Student: The target is the UPF0225 protein SAMN06296378_1899 from Salinibacterium xinjiangense: MKERARELKAFVGDEAARCPCRSGLRYGECCKPLHAGTSPAPTAERLMRSRFSAFATDDARYLLATWHSSTRPAGLTLDGTLRWTRLEILSRSRGGMLDNEGTVEFVAHFHSPDGRGSQRENSRFIRESGAWSYLDGVVE

The starting nanobody, numbered sequentially along its chain, is: QVQLVESGGGLVQPGRSLRLSCAASGYTVSRSQQAWYRQAPGKQRELVASISTDGKTNYADSVKGRFTISRDNGKNTVYLQMNSLKPEDTAVYYCNVLAGMYWGQGTQVTVSS

The predicted pose of the binder on its target:
């Protein structure tokens, strides 16, 4: 069951599958347009969900493109052995369509060869050139 | 649960060295990119150094030649060797893994006469 978690339960770009961000929508109707660049994220929460889905679909390019330039790494290698299983949004502060900054607190869950894992973070988001971008986070 | 514990900070005189450690549990660090960031009072957090899964490193221009990031997979630990420290290096230093998904609590480095 847990061997090669990515291979067993991986969601890999299937538009008909439920979106990894747990919005309740199919991927093609939720995060796919953001990943494809046809729609910008309208809120910090939508960006957070799309970045979680990008981790789940191994999309390093999307993660770098939505990263604030002041904190963006030069390159990015993701762990392809992770199976991201759930995103729980705990709280939000600002980050709406008319705001220029905001926070989203969440718990992200995954399975790995080491077993189950999770992390709670309160992520900061800020607009850069009109678009929402990920800045950094605080771990509780 | 993934936990990252930074250590090795402190107060030192200019020109001295410190070695920071980031010990991870609940996740094998060699599976993803690790990075060190720092945040000076009143400023945004900035990338200092990163190390990829295959061991390639990158550094901010301000620390290149003075700082070295490394990884000990047997200890599941990432290091930042900081030589020739300057007052401008004063900051809280944060370890980061899983491409920005996981941050440590930070360790204070103060460089002053």
């Amino acid at each position: 069951m847990k061997e090669r978690a990515r291979e067993l339960k991986a969601f890999v770009g299937d538009e008909a599958a439920r979106c990894p961000c747990r919005s309740g929508l199919r991927y093609g109707e939720c995060c796919k347009p953001l990943h494809a660049g046809t729609s910008p994220a309208p809120t910090a929460e939508r960006l957070m969900r799309s970045r979680f889905s990008a981790f789940a679909t191994d999309d390093a390019r999307y993660l770098l493109a939505t990263w604030h330039s002041s904190t963006r790494p030069a390159g990015l290698t993701l762990d392809g052995t992770l199976r991201w299983t759930r995103l729980e949004i705990l709280s939000r502060s600002r980050g709406g369509m008319l705001d220029n900054e905001g926070t989203v607190e969440f718990v992200a869950h995954f399975h790995s060869p080491d077993g189950r894992g999770s992390q709670r973070e309160n992520s900061r988001f800020i607009r850069e050139s009109g678009a929402w971008s990920y800045l950094d986070g605080v771990v509780e | 649960q993934v936990q990252l514990v930074e250590s090795g900070g402190g107060l030192v005189q200019p020109g001295r060295s410190l070695r920071l450690s980031c010990a991870a549990s609940g996740y094998t660090v060699s599976r993803s990119q690790q990075a060190w960031y720092r945040q000076a009072p009143g400023k945004q957090r900035e990338l200092v150094a990163s190390i990829s899964t295959d061991g390639k490193t990158n550094y901010a221009d301000s620390v290149k030649g003075r700082f070295t990031i490394s990884r000990d997979n047997g200890k599941n630990t990432v290091y930042l060797q900081m030589n020739s420290l300057k007052p401008e290096d004063t900051a809280v230093y944060y370890c980061n893994v899983l491409a920005g998904m996981y941050w440590g609590q930070g360790t204070q480095v103060t460089v002053s006469s």

Where do they meet?

Tutor: The binder's CDR1 lies against a target loop surface bearing D79 and D114. CDR3 meets the hydrophobic target residues F55, L82, W84 and F110, while the framework reaches target T71, P73 and D136. All structures and outcomes here are computed, and none is measured in an assay.

Student: Each round mutates the parent sequence, the best binder so far. How does R31E in CDR1 affect recognition?

Tutor: Predicted recognition suffers badly. R31 rests against target D79 and P113 and forms a salt bridge with D114. With glutamate, no reliable binding arrangement emerges, plausibly because a negative charge now faces those aspartates.

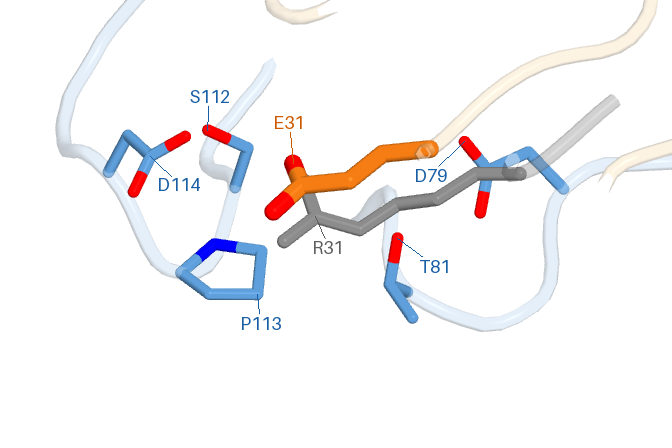
R31E near target D79, P113 and D114, with the old side chain gray, the new one orange and target residues blue. Dashes in these pictures mark polar contacts in a single prediction; only those that persist from model to model count as bonds in the text.

Student: Does L98Y in CDR3 make it bind better?

Tutor: No, predicted binding stays about the same. Leucine touches target L82, whereas tyrosine also reaches F55, L78, D79 and W84 and hydrogen-bonds to D79's backbone. Binder Y27 and T28 lose contacts, which may cancel the gain. L98 stays.

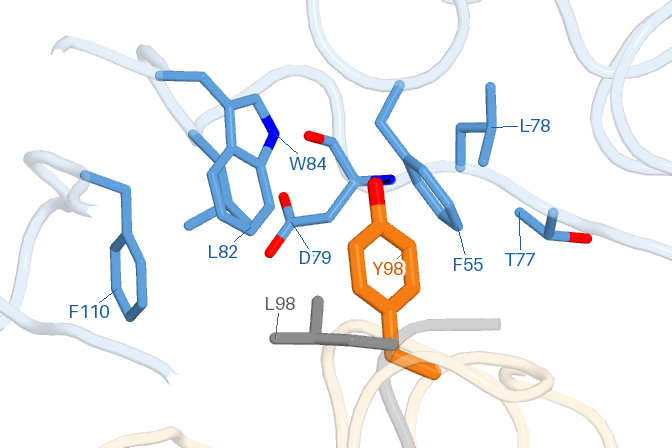
L98Y among target F55, L78, D79, L82 and W84.

Student: Does L98V show enhanced affinity over the parent sequence?

Tutor: Yes, predicted affinity is enhanced, and V98 is carried forward. The smaller valine gives up target L82 and only grazes F55, while binder T28 loses its backbone hydrogen bond to target D114. These contacts don't explain the improvement.

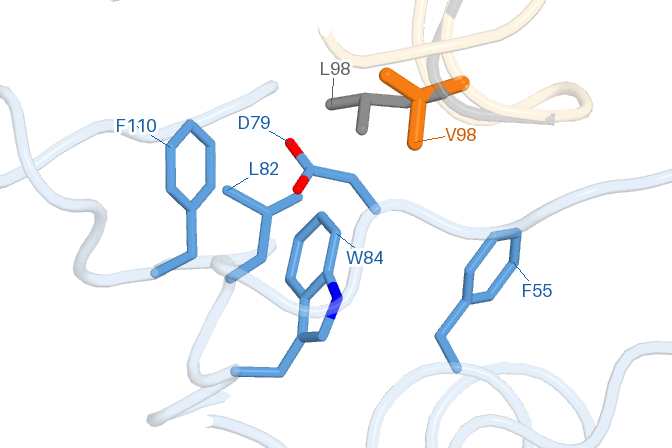
L98V near target F55, L82 and W84.

Student: Describe how the CDR2 variant K56R binds.

Tutor: It is predicted to bind much as the parent sequence does. Neither positively charged side chain keeps a lasting contact with the target, and the mutation is set aside.

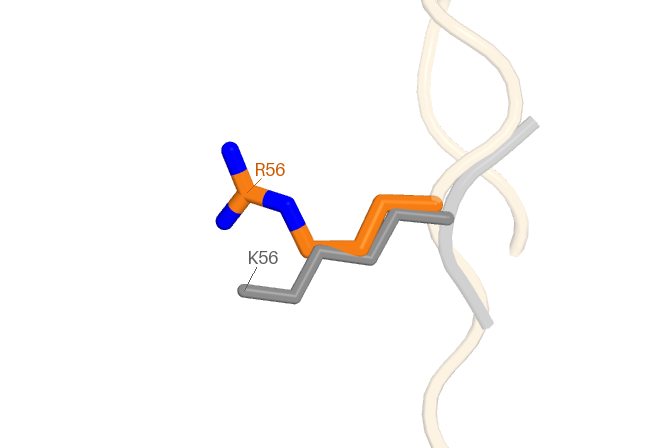
K56R, with no target residue close enough to draw.

Student: What do K56R and V98M together do to affinity?

Tutor: They raise predicted affinity, and both enter the parent sequence. Where valine only skims target F55, the longer, flexible methionine settles against L82, W84 and F110. Binder T28 regains its backbone bond, and R31 adds a salt bridge to target D79 and a hydrogen bond to T81. R56 still makes no lasting contact and changes little alone, so M98 is the likelier cause.

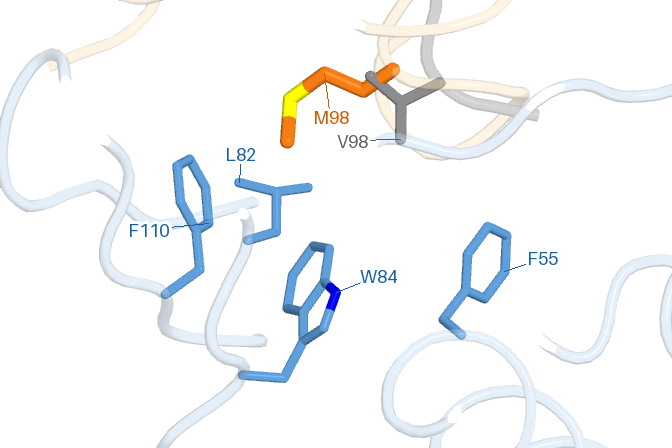
V98M beside target F55, L82, W84 and F110.

Student: What is the effect of Y27H in CDR1 on recognition?

Tutor: Predicted recognition suffers greatly. Tyrosine hydrogen-bonds to target D79 and lies against D79 and L82, while histidine only brushes D79 and D114. Binder T28, R31 and Q33 also lose hydrogen bonds, suggesting that the longer tyrosine helps seat the whole loop.

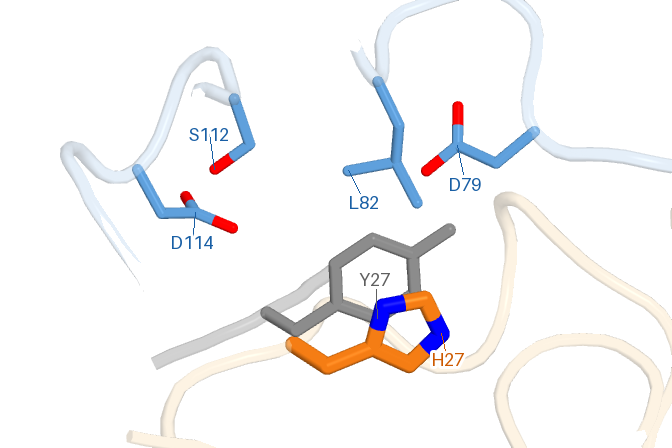
Y27H near target D79, L82 and D114.

Student: Does T28D, next door, improve binding?

Tutor: No, it is predicted to bind worse. Threonine hydrogen-bonds to target D114 through both backbone and side chain. Aspartate hardly meets D114, probably because like charges repel, and binder R31 loses its salt bridge to target D79.

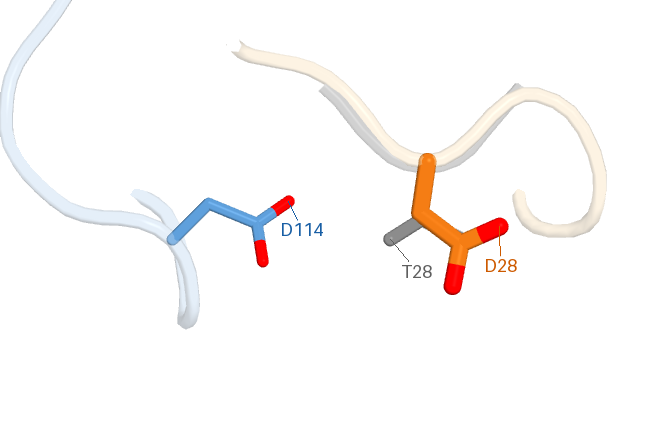
T28D beside target D114.

Student: Is affinity enhanced by Y27L with the CDR3 mutation G100T?

Tutor: No, predicted affinity is greatly diminished. Leucine has no hydroxyl and keeps none of tyrosine's hold on target D79 and L82, and binder T28 lets go of target D114. Threonine meets target W84 and hydrogen-bonds to Q119, where glycine only skirts W67, E121 and Y134. This round cannot divide the blame between the mutations.

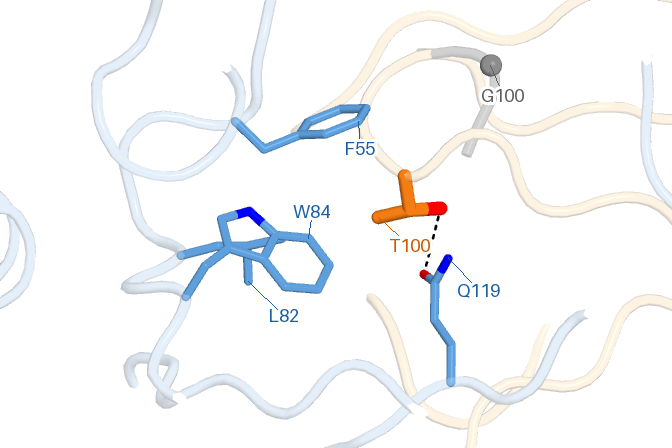
G100T near target W84 and Q119, with the old binder laid onto the new pose.

Student: How does S32D in CDR1 bind compared with the parent sequence?

Tutor: Far more weakly, by prediction. Serine sits against target D79, whereas aspartate only grazes T77, and binder Y27 loses D79 too. Charge repulsion from D79 probably unsettles the loop.

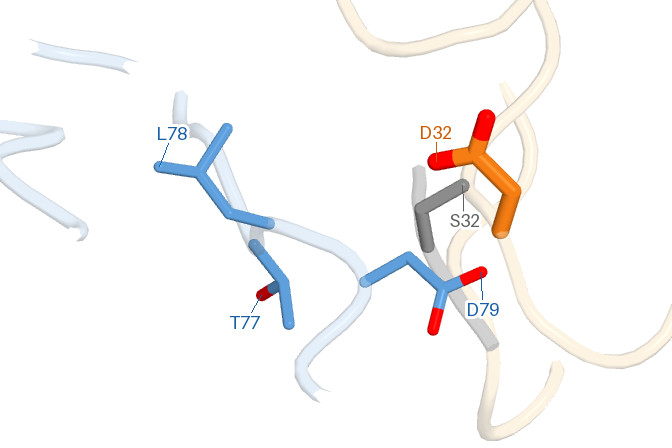
S32D near target T77, L78 and D79.

Student: What does G100T alone do to affinity?

Tutor: It reduces predicted affinity. Threonine adds packing on target W84 that glycine lacks, but binder R31 loses its bonds to target D79, T81 and S112. Glycine may permit a backbone shape that a side chain disturbs. The drop is smaller than with Y27L included, suggesting that Y27L does harm of its own.

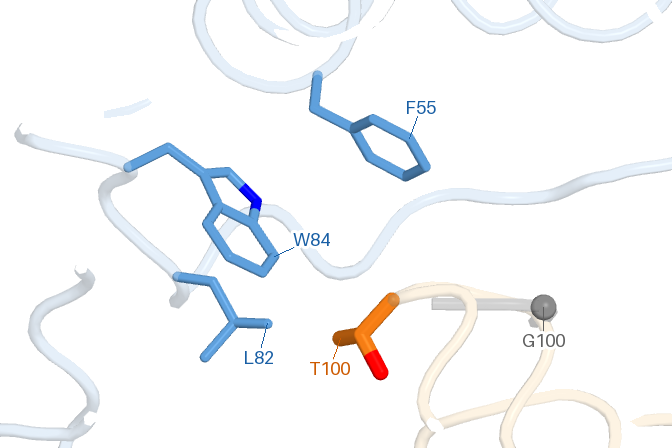
G100T near target F55, L82 and W84, with the old binder laid onto the new pose.

Student: How does Y102W in CDR3 affect recognition?

Tutor: Predicted recognition improves, and W102 joins the parent sequence. Tyrosine rests on target Q119. Tryptophan keeps that contact, adds a hydrogen bond to it and spreads across L82, W84 and F110. Its larger ring system plausibly covers this hydrophobic patch better. Binder V2 also regains target F110 and S118, and M98 now meets target P73.

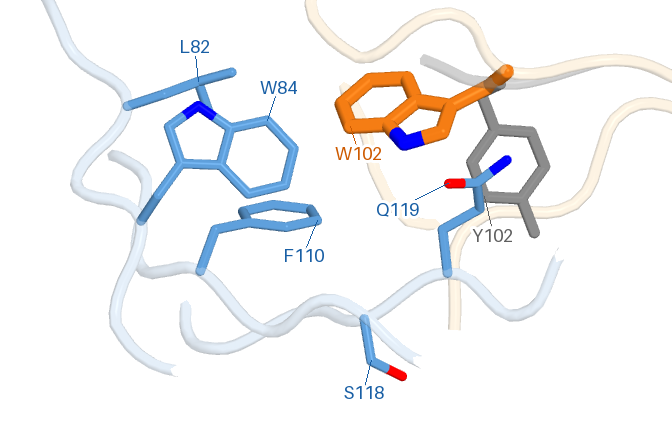
Y102W against target L82, W84, F110 and Q119.

Student: Do A99L and G100N in CDR3 make it bind better?

Tutor: No, predicted binding is far worse. Both original residues are small and lie lightly against target F55 and W84. The variant has no dependable placement on the target. Crowding is possible, but neither mutation can be singled out here.

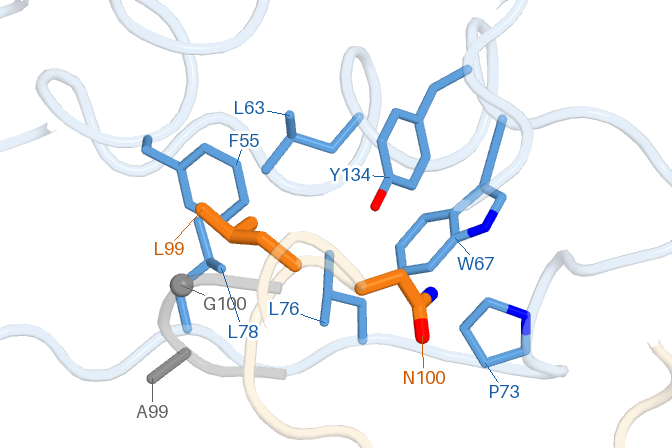
A99L and G100N near target F55, W67 and L76, with the variant laid onto the earlier design's pose.

Student: Does the Y27R and T28R variant show enhanced affinity?

Tutor: No, its predicted affinity is sharply diminished. R27 forms a salt bridge with target D79 and touches F110, but gives up tyrosine's packing on L82. R28 scarcely reaches target D114, losing threonine's hydrogen bonds. Positive charge alone seems insufficient on this acidic surface.

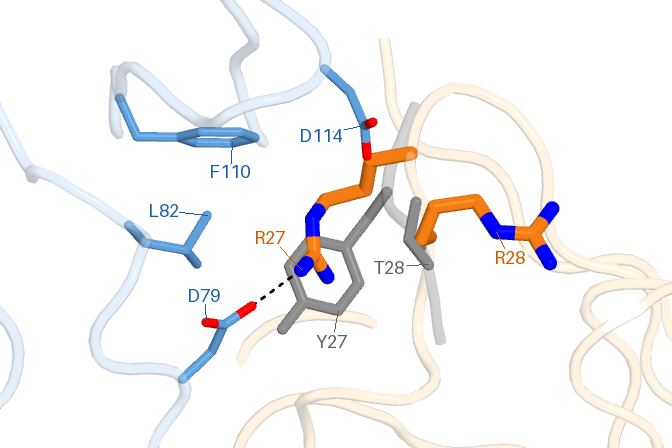
Y27R and T28R near target D79, L82, F110 and D114.

Student: Describe binding when Y27R is paired with Q33F, also in CDR1.

Tutor: It is predicted to be much weaker. R27 lies against target F110 and D114 instead of D79 and L82. F33 keeps glutamine's contact with target L76 and adds P73, but its ring cannot hydrogen-bond to G75's backbone. Either mutation could be responsible.

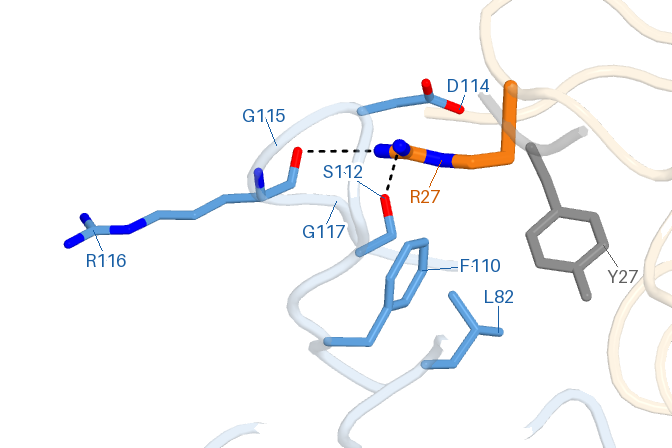
Y27R near target L82, F110 and D114.

Student: What does N58D in CDR2 do to affinity?

Tutor: It leaves predicted affinity about where it is. Both residues only brush target A74, so the added charge probably has little to act on. N58 stays.

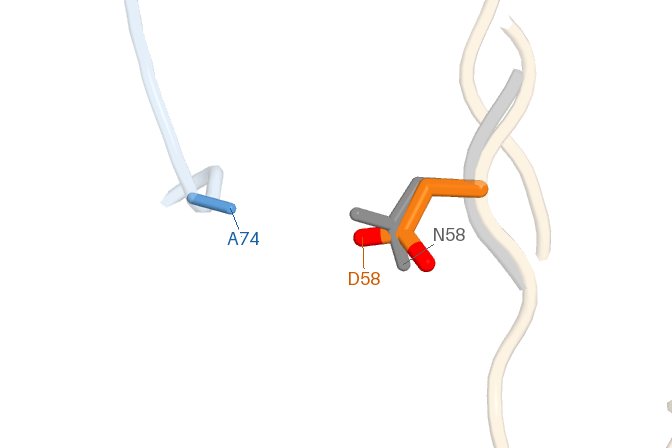
N58D beside target A74.

Student: What is the effect of A99L alone on recognition?

Tutor: Predicted recognition suffers severely. Alanine lightly touches target F55, L78, D79, L82 and W84. Leucine instead lodges against W67, P73 and L76, while binder M98 leaves P73 and L76, and binder M101 leaves W67. The extra bulk appears to rearrange CDR3, and could by itself account for the poor result with G100N.

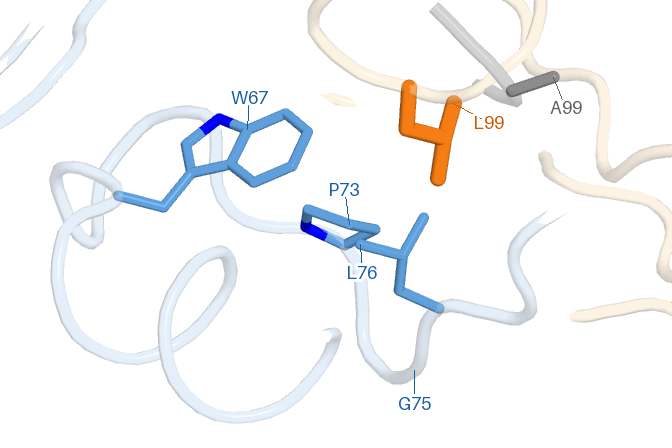
A99L near target W67, P73 and L76, with the old binder laid onto the new pose.

Student: Does M98F make it bind better?

Tutor: No, predicted binding stays about the same. Phenylalanine lies on target P73 and L76 just as methionine does, so either hydrophobic side chain seems to serve. M98 stays.

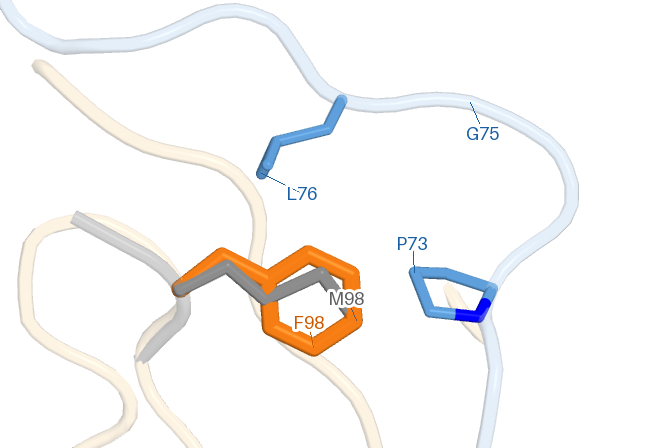
M98F beside target P73, G75 and L76.

Student: Is affinity enhanced by G100Y?

Tutor: No, predicted affinity is diminished. Glycine only skims target F55 and W84. Tyrosine presses against these and L78, D79 and L82, and hydrogen-bonds to D79's backbone. However, binder L47 loses target P73, M98 loses target L76, and binder R45 nears the like-charged target R124. As with threonine, local gains seem to cost the fit elsewhere.

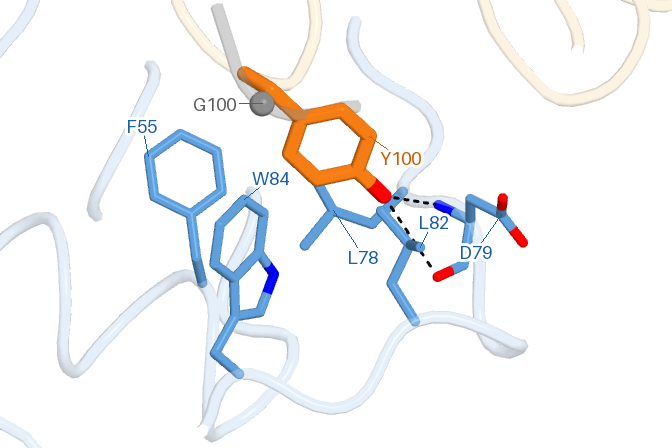
G100Y among target F55, L78, D79, L82 and W84.

Student: Which design is best overall?

Tutor: The one carrying K56R, L98M and Y102W, predicted to bind far better than the start, with a confidently modelled interface: QVQLVESGGGLVQPGRSLRLSCAASGYTVSRSQQAWYRQAPGKQRELVASISTDGRTNYADSVKGRFTISRDNGKNTVYLQMNSLKPEDTAVYYCNVMAGMWWGQGTQVTVSS

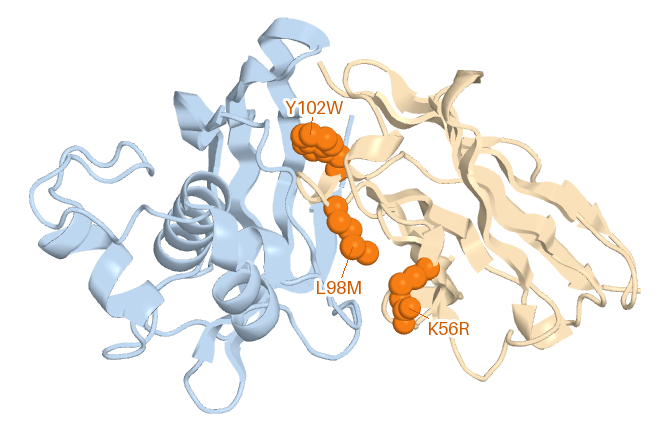
The final complex, with the target pale blue, the binder pale orange and side chains that differ from the start as orange spheres.

Student: So what does this target want from a binder?

Tutor: In CDR1, the predictions favor Y27, T28 and R31 facing target D79 and D114: an aromatic ring with a hydroxyl, a small hydrogen-bond donor and a positive charge. They disfavor acidic residues at 28, 31 and 32, and every tested variant lacking Y27.

In CDR3, they favor the broad W102 over target L82, W84 and F110, and a hydrophobic methionine or phenylalanine at 98 against target P73 and L76. Binder M101, never varied, covers target F55, W67 and Y134.

The modelled framework contacts, also untested, include binder V2 on target F110, Y37 on T71, L47 on P73, R45 paired with D136 and W103 bonded to Y134. The mutations tried at binder positions 56 and 58 matter little.

Finally, the predictions favor keeping A99 and G100 small. Larger side chains there can add contacts, yet they appear to disturb the rest of the interface.